# Side-chain substitutions in a minibinder against FosB

The starting design is a helical minibinder of 92 residues, modelled against the bacterial metallothiol transferase FosB.

Target sequence: MTIELDHTIVPSRSQVKSAKLLAELLGVSWAEKSVGPFSPVYINSGLTLDFQETDEEFPIYHVCFRVTEDEFDTILDRIKAAGIKYRSTLRGRMDMQINTAFGGRMIYWNEPDGHQWEMLTVSYARQES

Starting binder sequence: LSKEEVEELANQLLVLAENYASYSENKGEHILEISRDFMKRKKLSIEEAREVFEEAVVQIKNHYEEDDEFAKEMIKAIKKGYEKYVKEVLNQ

The two are predicted to dock like this:
């Protein structure tokens, strides 16, 4: 299988602030501007999130990052150090709890524009064939 | 099923319902089918499915504000999914 999602656009009220925050939490590289007008976050060697600043209304995005157990620990520590509240459900109270229903670990948090980030170590969205 | 197994299955159902129905125009219909399919895939007896459905309702109420409209819709739809599953089991 050689098809990869190369990039996608995430709307923002402040692309530099949004990109910087996510990149610092995930521990990945980013830039204020690169090839185009957007602020990229380099999720891994093959995927870029391009944050695009706009004053228009935009829908809330939900994005899930699959991470290793070590990455989960490090990212969660950064979330806590930043004072960011997190939760064990997509839309419930900020209970500061980790969900383990699928054998791994999973949490959700919001970024300043209301987009819903998730990280997990065991996917519930994939099945082996 | 142990109490712990019921709690785990209910939580799995909650996660699936939230993630795969949150952005649908037809949230209730999707959550109903997610619930029915979940109970079928897990091969739950009617009593086991009831325990899981009832525990999922408890967990939703614990995680969501009482007046949350999405939570109310989930509770209603999960119950309907359970009812549909029971009918299917009885009509095998």
């Amino acid at each position: 299988m050689t098809i990869e999602l190369d990039h996608t656009i995430v709307p923002s009220r402040s692309q530099v602030k949004s990109a910087k925050l996510l990149a610092e939490l995930l521990g990945v590289s980013w830039a204020e501007k690169s090839v185009g007008p957007f602020s990229p976050v380099y999720i891994n060697s093959g995927l870029t999130l391009d944050f695009q600043e706009t004053d228009e209304e935009f829908p809330i995005y939900h994005v899930c990052f699959r991470v290793t157990e070590d990455e989960f620990d490090t990212i969660l520590d950064r979330i806590k150090a930043a004072g960011i509240k997190y939760r064990s459900t997509l839309r419930g109270r900020m209970d500061m709890q980790i969900n383990t229903a699928f054998g791994g670990r999973m949490i959700y948090w919001n970024e300043p524009d209301g987009h819903q980030w998730e990280m997990l170590t065991v996917s519930y969205a994939r099945q082996e064939s | 099923l142990s109490k712990e197994e019921v709690e785990e299955l209910a939580n799995q159902l909650l996660v699936l319902a939230e993630n795969y129905a949150s952005y649908s125009e037809n949230k209730g219909e999707h959550i109903l089918e997610i619930s029915r399919d979940f109970m079928k895939r897990k091969k739950l007896s009617i009593e086991e499915a009831r325990e899981v459905f009832e525990e999922a309702v408890v967990q939703i109420k614990n995680h969501y504000e009482e007046d949350d409209e999405f939570a109310k819709e989930m509770i209603k739809a999960i119950k309907k999914g359970y009812e549909k599953y029971v009918k299917e089991v009885l009509n095998q």

The binder's first helix supplies most of the contacts. Its N11, Q12, V15 and L16 gather around the target's N99, A101 and F102, while its N19 hydrogen-bonds to the target's H62, Y108 and Y124. Binder E18 and S22, together with positions 62 to 65 and F70, meet the target loop running from T89 to R93. Just past the first helix, binder Y23 reaches target H62 and Q116.

All structures here are models, and every effect on binding comes from a calculation rather than an experiment. Each trial makes substitutions in the binder and is compared with the parent, the best design up to that point.

## Trial 1

Problem: What does H63Y, in the binder's third helix, do to binding?

Solution: Predicted affinity is essentially unchanged, and the parent stays. Like histidine, tyrosine rests against target T89 and keeps the backbone-to-backbone hydrogen bond with target R93. The larger ring finds no new partner.

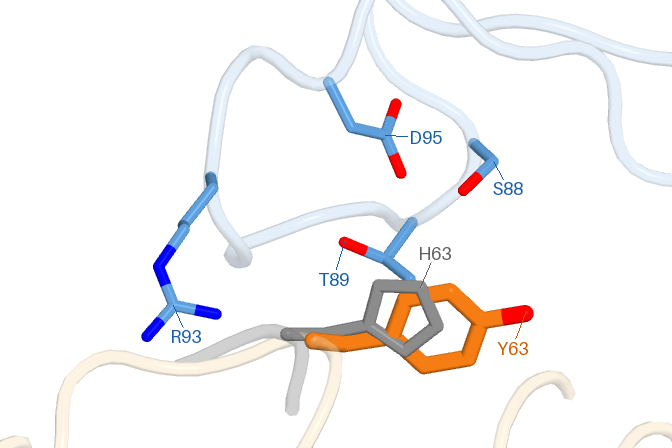
H63Y near target S88, T89, R93 and D95, with the old side chain gray, the new one orange and the target's residues blue. The close-ups each come from a single predicted structure, whose polar contacts are dashed; the text counts only contacts that most of the models share.

## Trial 2

Problem: How does the first helix respond to L14F?

Solution: Computed binding goes down, so leucine stays. Phenylalanine turns a glancing contact with target T89 into real packing, but two hydrogen bonds disappear: binder N19 to target H62, and the binder S22 backbone to target R91. The bulky ring may shift how the helix sits.

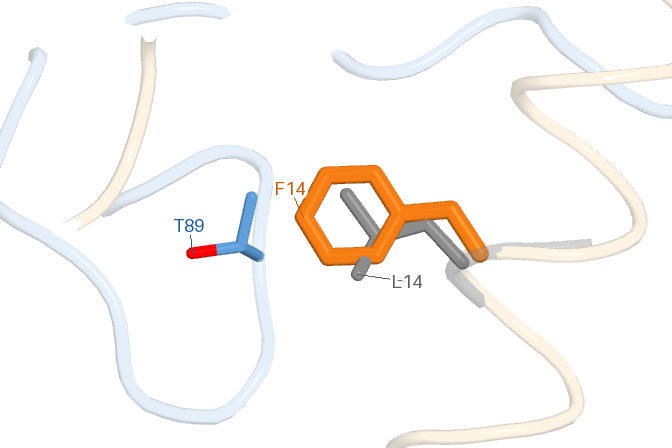
L14F beside target T89.

## Trial 3

Problem: Does K61Y, in the binder's third helix, make a difference?

Solution: The variant is level with the parent by the score and is not adopted. Lysine and tyrosine both only graze target R93, which probably explains why such different side chains fare alike.

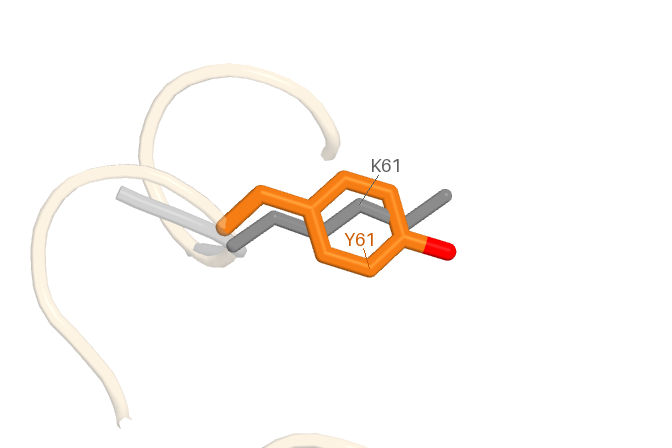
K61Y in the binder, with no target residue near enough to be drawn.

## Trial 4

Problem: What follows from E18D, which shortens an acidic side chain by one carbon?

Solution: Predicted affinity decreases, and glutamate is retained. Both residues lie against target T89 and L90 and hydrogen-bond to the L90 backbone. Aspartate even adds a bond to the target R91 backbone, and binder N19 gains packing against target Y108. These contacts do not explain the decline.

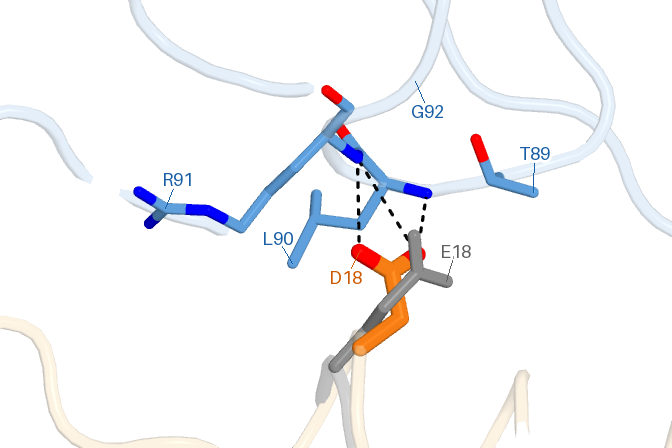
E18D beside target T89, L90, R91 and G92.

## Trial 5

Problem: What is the effect of Q12L in the first helix?

Solution: It is expected to hurt badly and is dropped. Glutamine packs against target A101 and F102 and hydrogen-bonds to the A101 backbone. With leucine, the binder cannot be placed reliably on the target. Leucine's side chain cannot form that bond, which suggests that the amide helps anchor the helix.

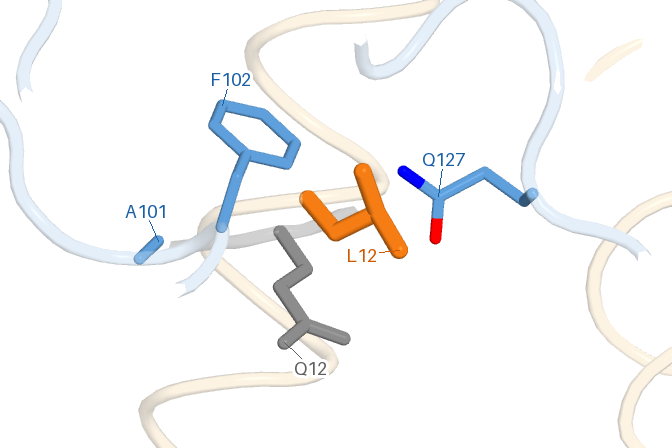
Q12L near target A101, F102 and Q127.

## Trial 6

Problem: How does H63L compare with the parent?

Solution: It is superior by the score and becomes the new parent. Leucine keeps histidine's packing against target T89 and its backbone bond with target R93, so the contacts alone do not explain the gain. Since tyrosine made no difference, a compact aliphatic group may fit beside threonine's methyl better than either ring.

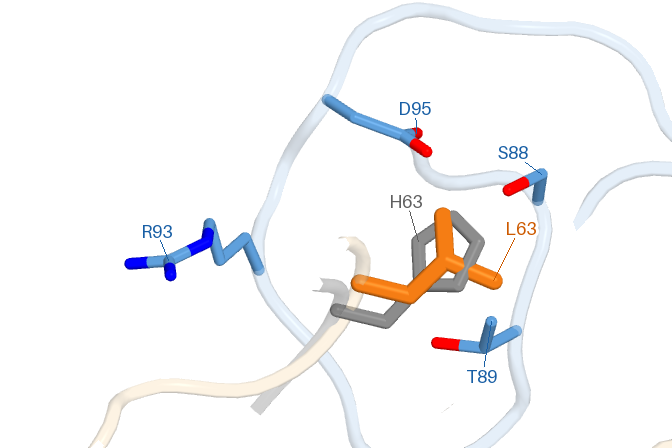
H63L near target S88, T89, R93 and D95.

## Trial 7

Problem: What happens with E8D+E18D+L63M?

Solution: The combination is predicted to diminish binding and is set aside. Binder E8 brushes target A101, whereas D8 has no stable contact. Binder D18 gains hydrogen bonds, packing and a salt bridge with target R91, but leaves target T89. Binder M63 keeps leucine's contacts. E18D is a plausible contributor given trial 4, although the three effects cannot be separated.

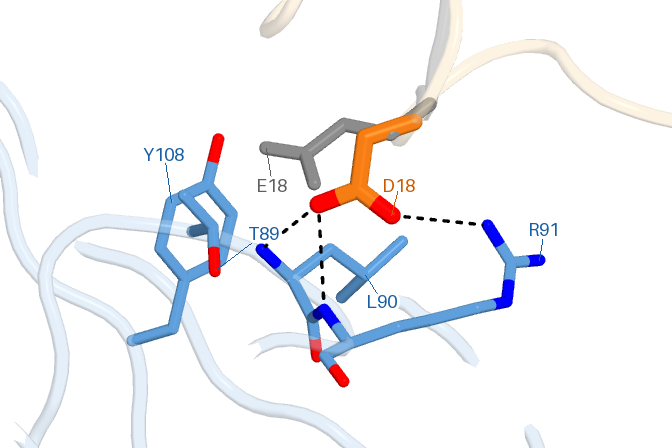
E18D beside target T89, L90, R91 and Y108.

## Trial 8

Problem: What does S22N do at the end of the first helix?

Solution: Computed binding goes down sharply, and the parent is kept. Binder S22 hydrogen-bonds through its backbone to target R91. Asparagine has the same backbone atoms, yet the variant yields no dependable binding arrangement, leaving no new contacts from which to read a cause.

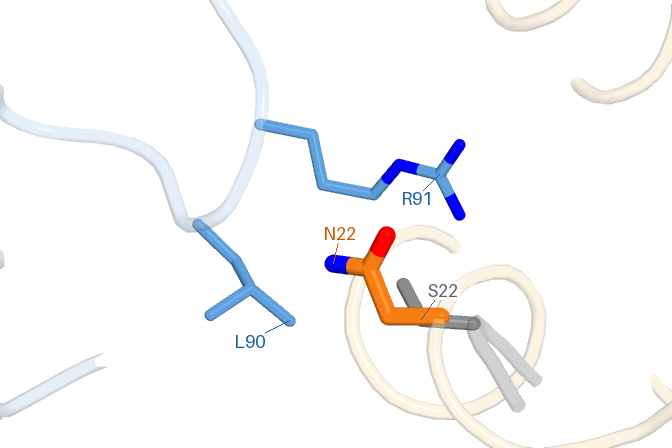
S22N near target L90 and R91, with the variant superimposed on the parent's pose.

## Trial 9

Problem: How does the binder fare with Y23F+Y64V+F70K?

Solution: Predicted affinity decreases steeply, and none of the three is carried forward. In the parent, Y23 lies against target H62 and hydrogen-bonds to target Q116. Binder Y64 covers target T89, R91 and G92, and binder F70 also leans on R91. The variant's placement is uncertain. Removing two rings from the R91 loop and introducing a positive charge nearby could be costly, but no single substitution can be blamed.

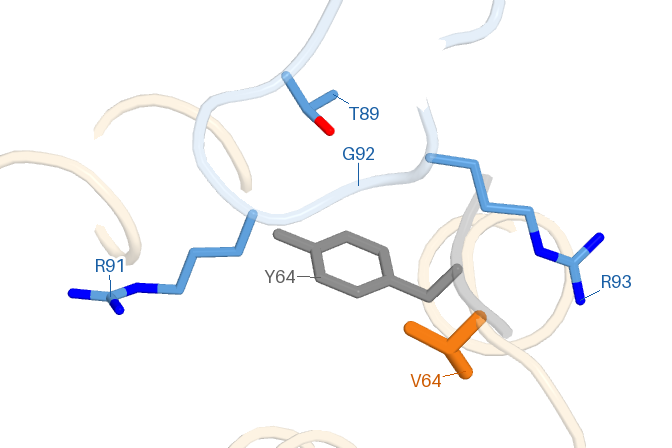
Y64V beside target T89, R91, G92 and R93.

## Trial 10

Problem: What comes of Y20L in the first helix?

Solution: The variant is inferior by the score, so tyrosine remains. Its ring packs against target Y124, while leucine makes no lasting target contact. Binder N19 also loses its packing on Y124. New contacts from binder E8 to target A101 and binder E18 to target T89 apparently do not compensate. Reaching Y124 seems to take a larger side chain.

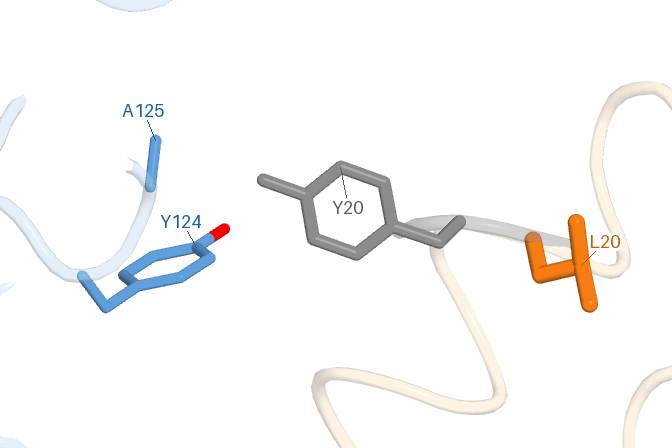
Y20L near target Y124 and A125.

## Trial 11

Problem: What is the result of E8K+S22N+Y23F?

Solution: Computed binding goes up, and all three enter the parent. Binder K8, like glutamate, only skims target A101. Binder N22 keeps the backbone bond to target R91, packs against L90 and adds hydrogen bonds to R91 and Q116. Binder F23 gives up tyrosine's bond to Q116 and extends its packing from target H62 to target I60 and Y61.

S22N alone did very poorly in trial 8, so context matters. Perhaps removing the tyrosine hydroxyl frees Q116 for asparagine, although a role for E8K cannot be excluded.

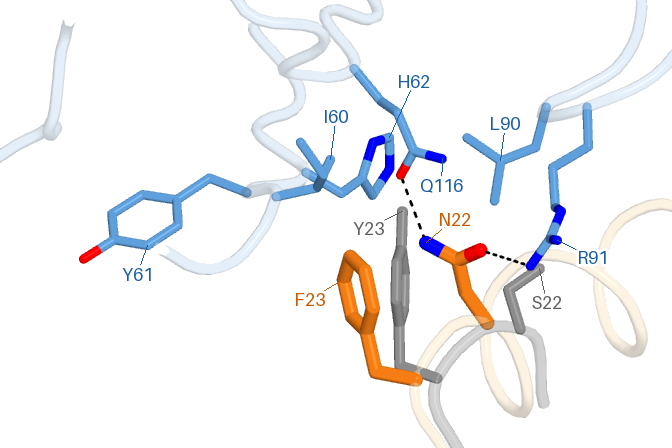
Y23F and S22N among target I60, Y61, H62, L90, R91 and Q116.

## Trial 12

Problem: How does F23K affect the interface?

Solution: It is expected to hurt, and phenylalanine stays. Lysine trades packing against target I60, Y61 and H62 for a hydrogen bond to the I60 backbone. Binder N19 loses its bond to target H62 and binder L63 loses contact with target T89, although binder E18 gains a bond to T89. A flat ring probably covers this patch better than a flexible, charged chain.

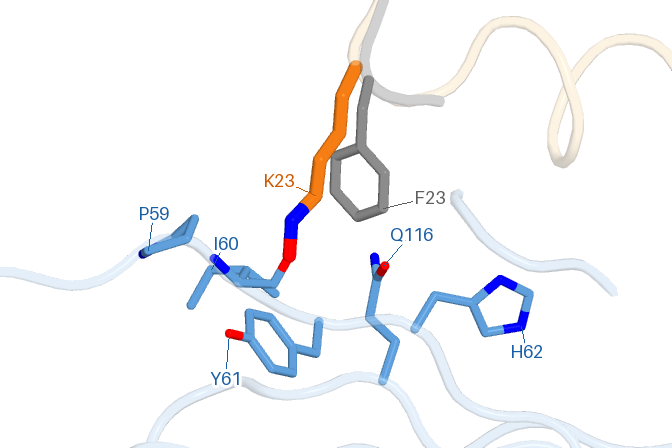
F23K near target P59, I60, Y61, H62 and Q116.

## Trial 13

Problem: What does Q12V+V15I+Y20F do to the first helix's binding?

Solution: Predicted affinity decreases greatly, and the parent stands. In the parent, Q12 bonds to the target A101 backbone, V15 packs against target F102, M106 and Y124, and Y20 also meets Y124. The variant has no trustworthy position on the target. Losing glutamine's amide is a reasonable suspect after trial 5, but this combination cannot establish it.

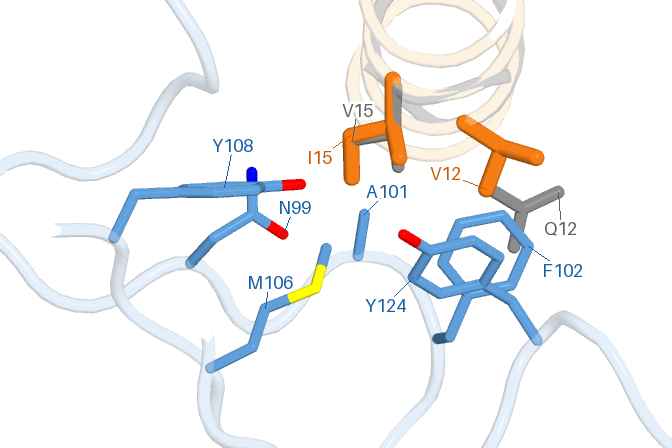
V15I and Q12V near target N99, A101, F102, M106, Y108 and Y124, with the variant superimposed on the parent's pose.

## Trial 14

Problem: What does V15I do by itself?

Solution: It is predicted to boost binding and joins the parent. Isoleucine keeps valine's contacts with target F102, M106 and Y124 and also reaches target T89, so the extra carbon probably fills this largely hydrophobic space more fully.

Nearby, binder K8 settles against target A101, binder L16 reaches target Y124, and binder E18 bonds to the target R91 backbone. The gain comes despite the loss of binder N19's packing on Y124, binder N22's backbone bond to R91 and binder Y64's contact with T89.

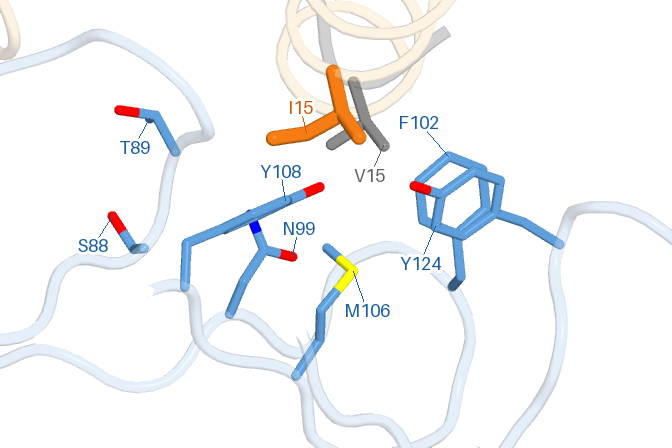
V15I among target S88, T89, N99, F102, M106, Y108 and Y124.

## Trial 15

Problem: How does K8L fare at the edge of the interface?

Solution: It is far inferior by the score, and lysine is kept. Both side chains pack against target A101, so the local contact does not explain the drop. Farther along, binder I15 and L16 lose target Y124, and binder N19 loses its bond to target H62. The substitution may alter the seating of the whole helix.

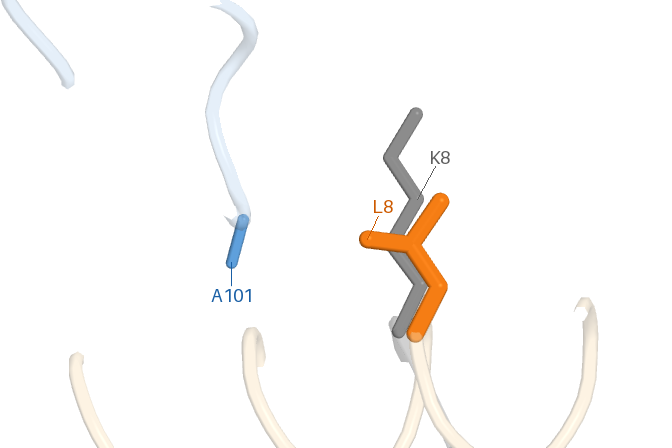
K8L beside target A101.

## Trial 16

Problem: What is the effect of I15V+N22S+F70Y?

Solution: Computed binding goes down a long way, and the parent is unchanged. Binder V15 no longer reaches target T89. Binder S22 still bonds to target R91 but loses L90 and Q116, while binder Y70 packs on R91 as phenylalanine does. Other contacts shift both ways, including binder F23's loss of target I60. Reversing V15I probably contributes, but the share of each substitution is unknown.

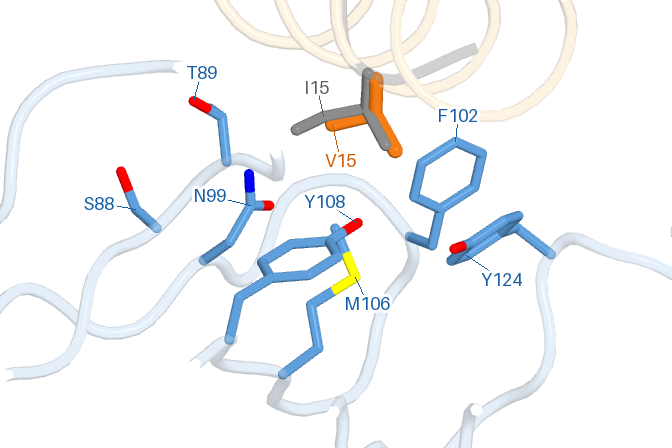
I15V among target S88, T89, N99, F102, M106, Y108 and Y124.

## Trial 17

Problem: What happens when N11H puts a ring in place of an amide?

Solution: Predicted affinity decreases, so asparagine remains. Histidine preserves the hydrogen bond to target N99 and the packing against A101. However, binder K8 loses A101, and binder I15 exchanges target Y124 for N99, while binder E65 gains packing on target R93. The larger side chain may nudge its neighbours out of favorable positions.

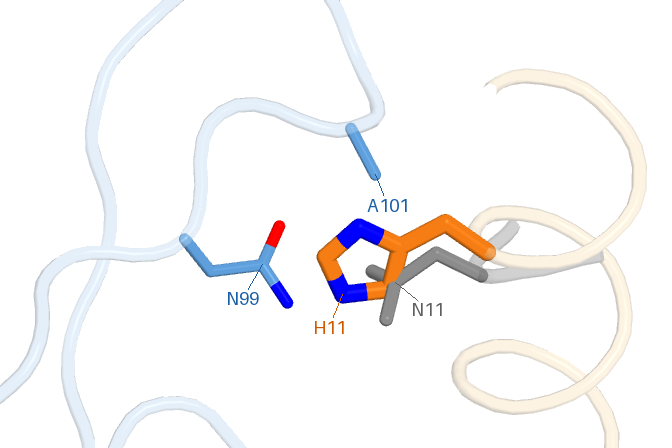
N11H beside target N99 and A101.

## Trial 18

Problem: What does K27P do in the binder's second helix?

Solution: It is expected to hurt severely and is not adopted. Lysine sits close to the similarly charged target R91, and proline removes that charge, but the binder no longer docks convincingly. Proline restricts the backbone and lacks an amide hydrogen, so it may distort the helix.

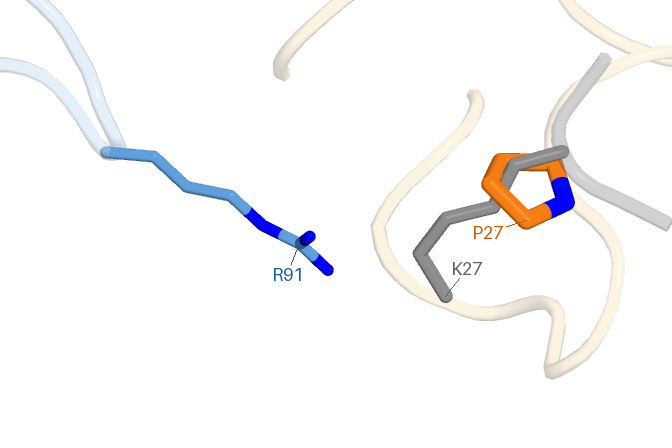
K27P near target R91.

## The best design and what FosB favors

The best design is the one from trial 14, carrying E8K+V15I+S22N+Y23F+H63L. Its predicted binding is far better than the starting design's, and its interface is modelled with confidence.

Final binder sequence: LSKEEVEKLANQLLILAENYANFSENKGEHILEISRDFMKRKKLSIEEAREVFEEAVVQIKNLYEEDDEFAKEMIKAIKKGYEKYVKEVLNQ

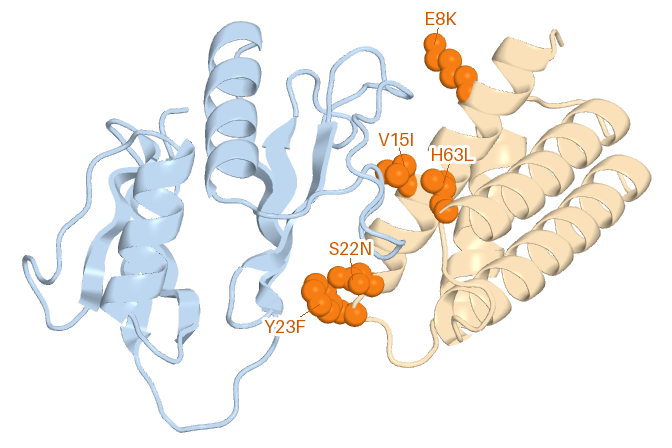
The whole final complex, with the target pale blue, the binder pale orange and the side chains that differ from the start shown as orange spheres.

The predictions favor a first helix that combines close hydrophobic packing with well-placed polar groups. Binder position 15 prefers isoleucine to valine against target T89, F102, M106 and Y124, with L16 alongside and tyrosine at 20 reaching Y124. The favored polar residues are the binder's K8, N11 and Q12 around target A101, and its E18 at the backbone of target L90 and R91. Binder N19 is never substituted, but each variant that loses its hydrogen bond to target H62 is predicted to bind less well.

Binder N22 and F23 engage target R91, Q116, I60 and H62, and are favored as a set with K8. Along the target's T89 to R93 loop, the models prefer leucine at binder position 63 and retain the rings of binder Y64 and F70, although neither ring is tested alone.

The predictions argue against leucine at binder positions 8, 12 or 20, bulky rings at 11 or 14, aspartate at 18, lysine at 23, proline at 27, and asparagine at 22 without its accompanying substitutions. An added contact is not enough in these models: the rest of the interface must also stay well seated.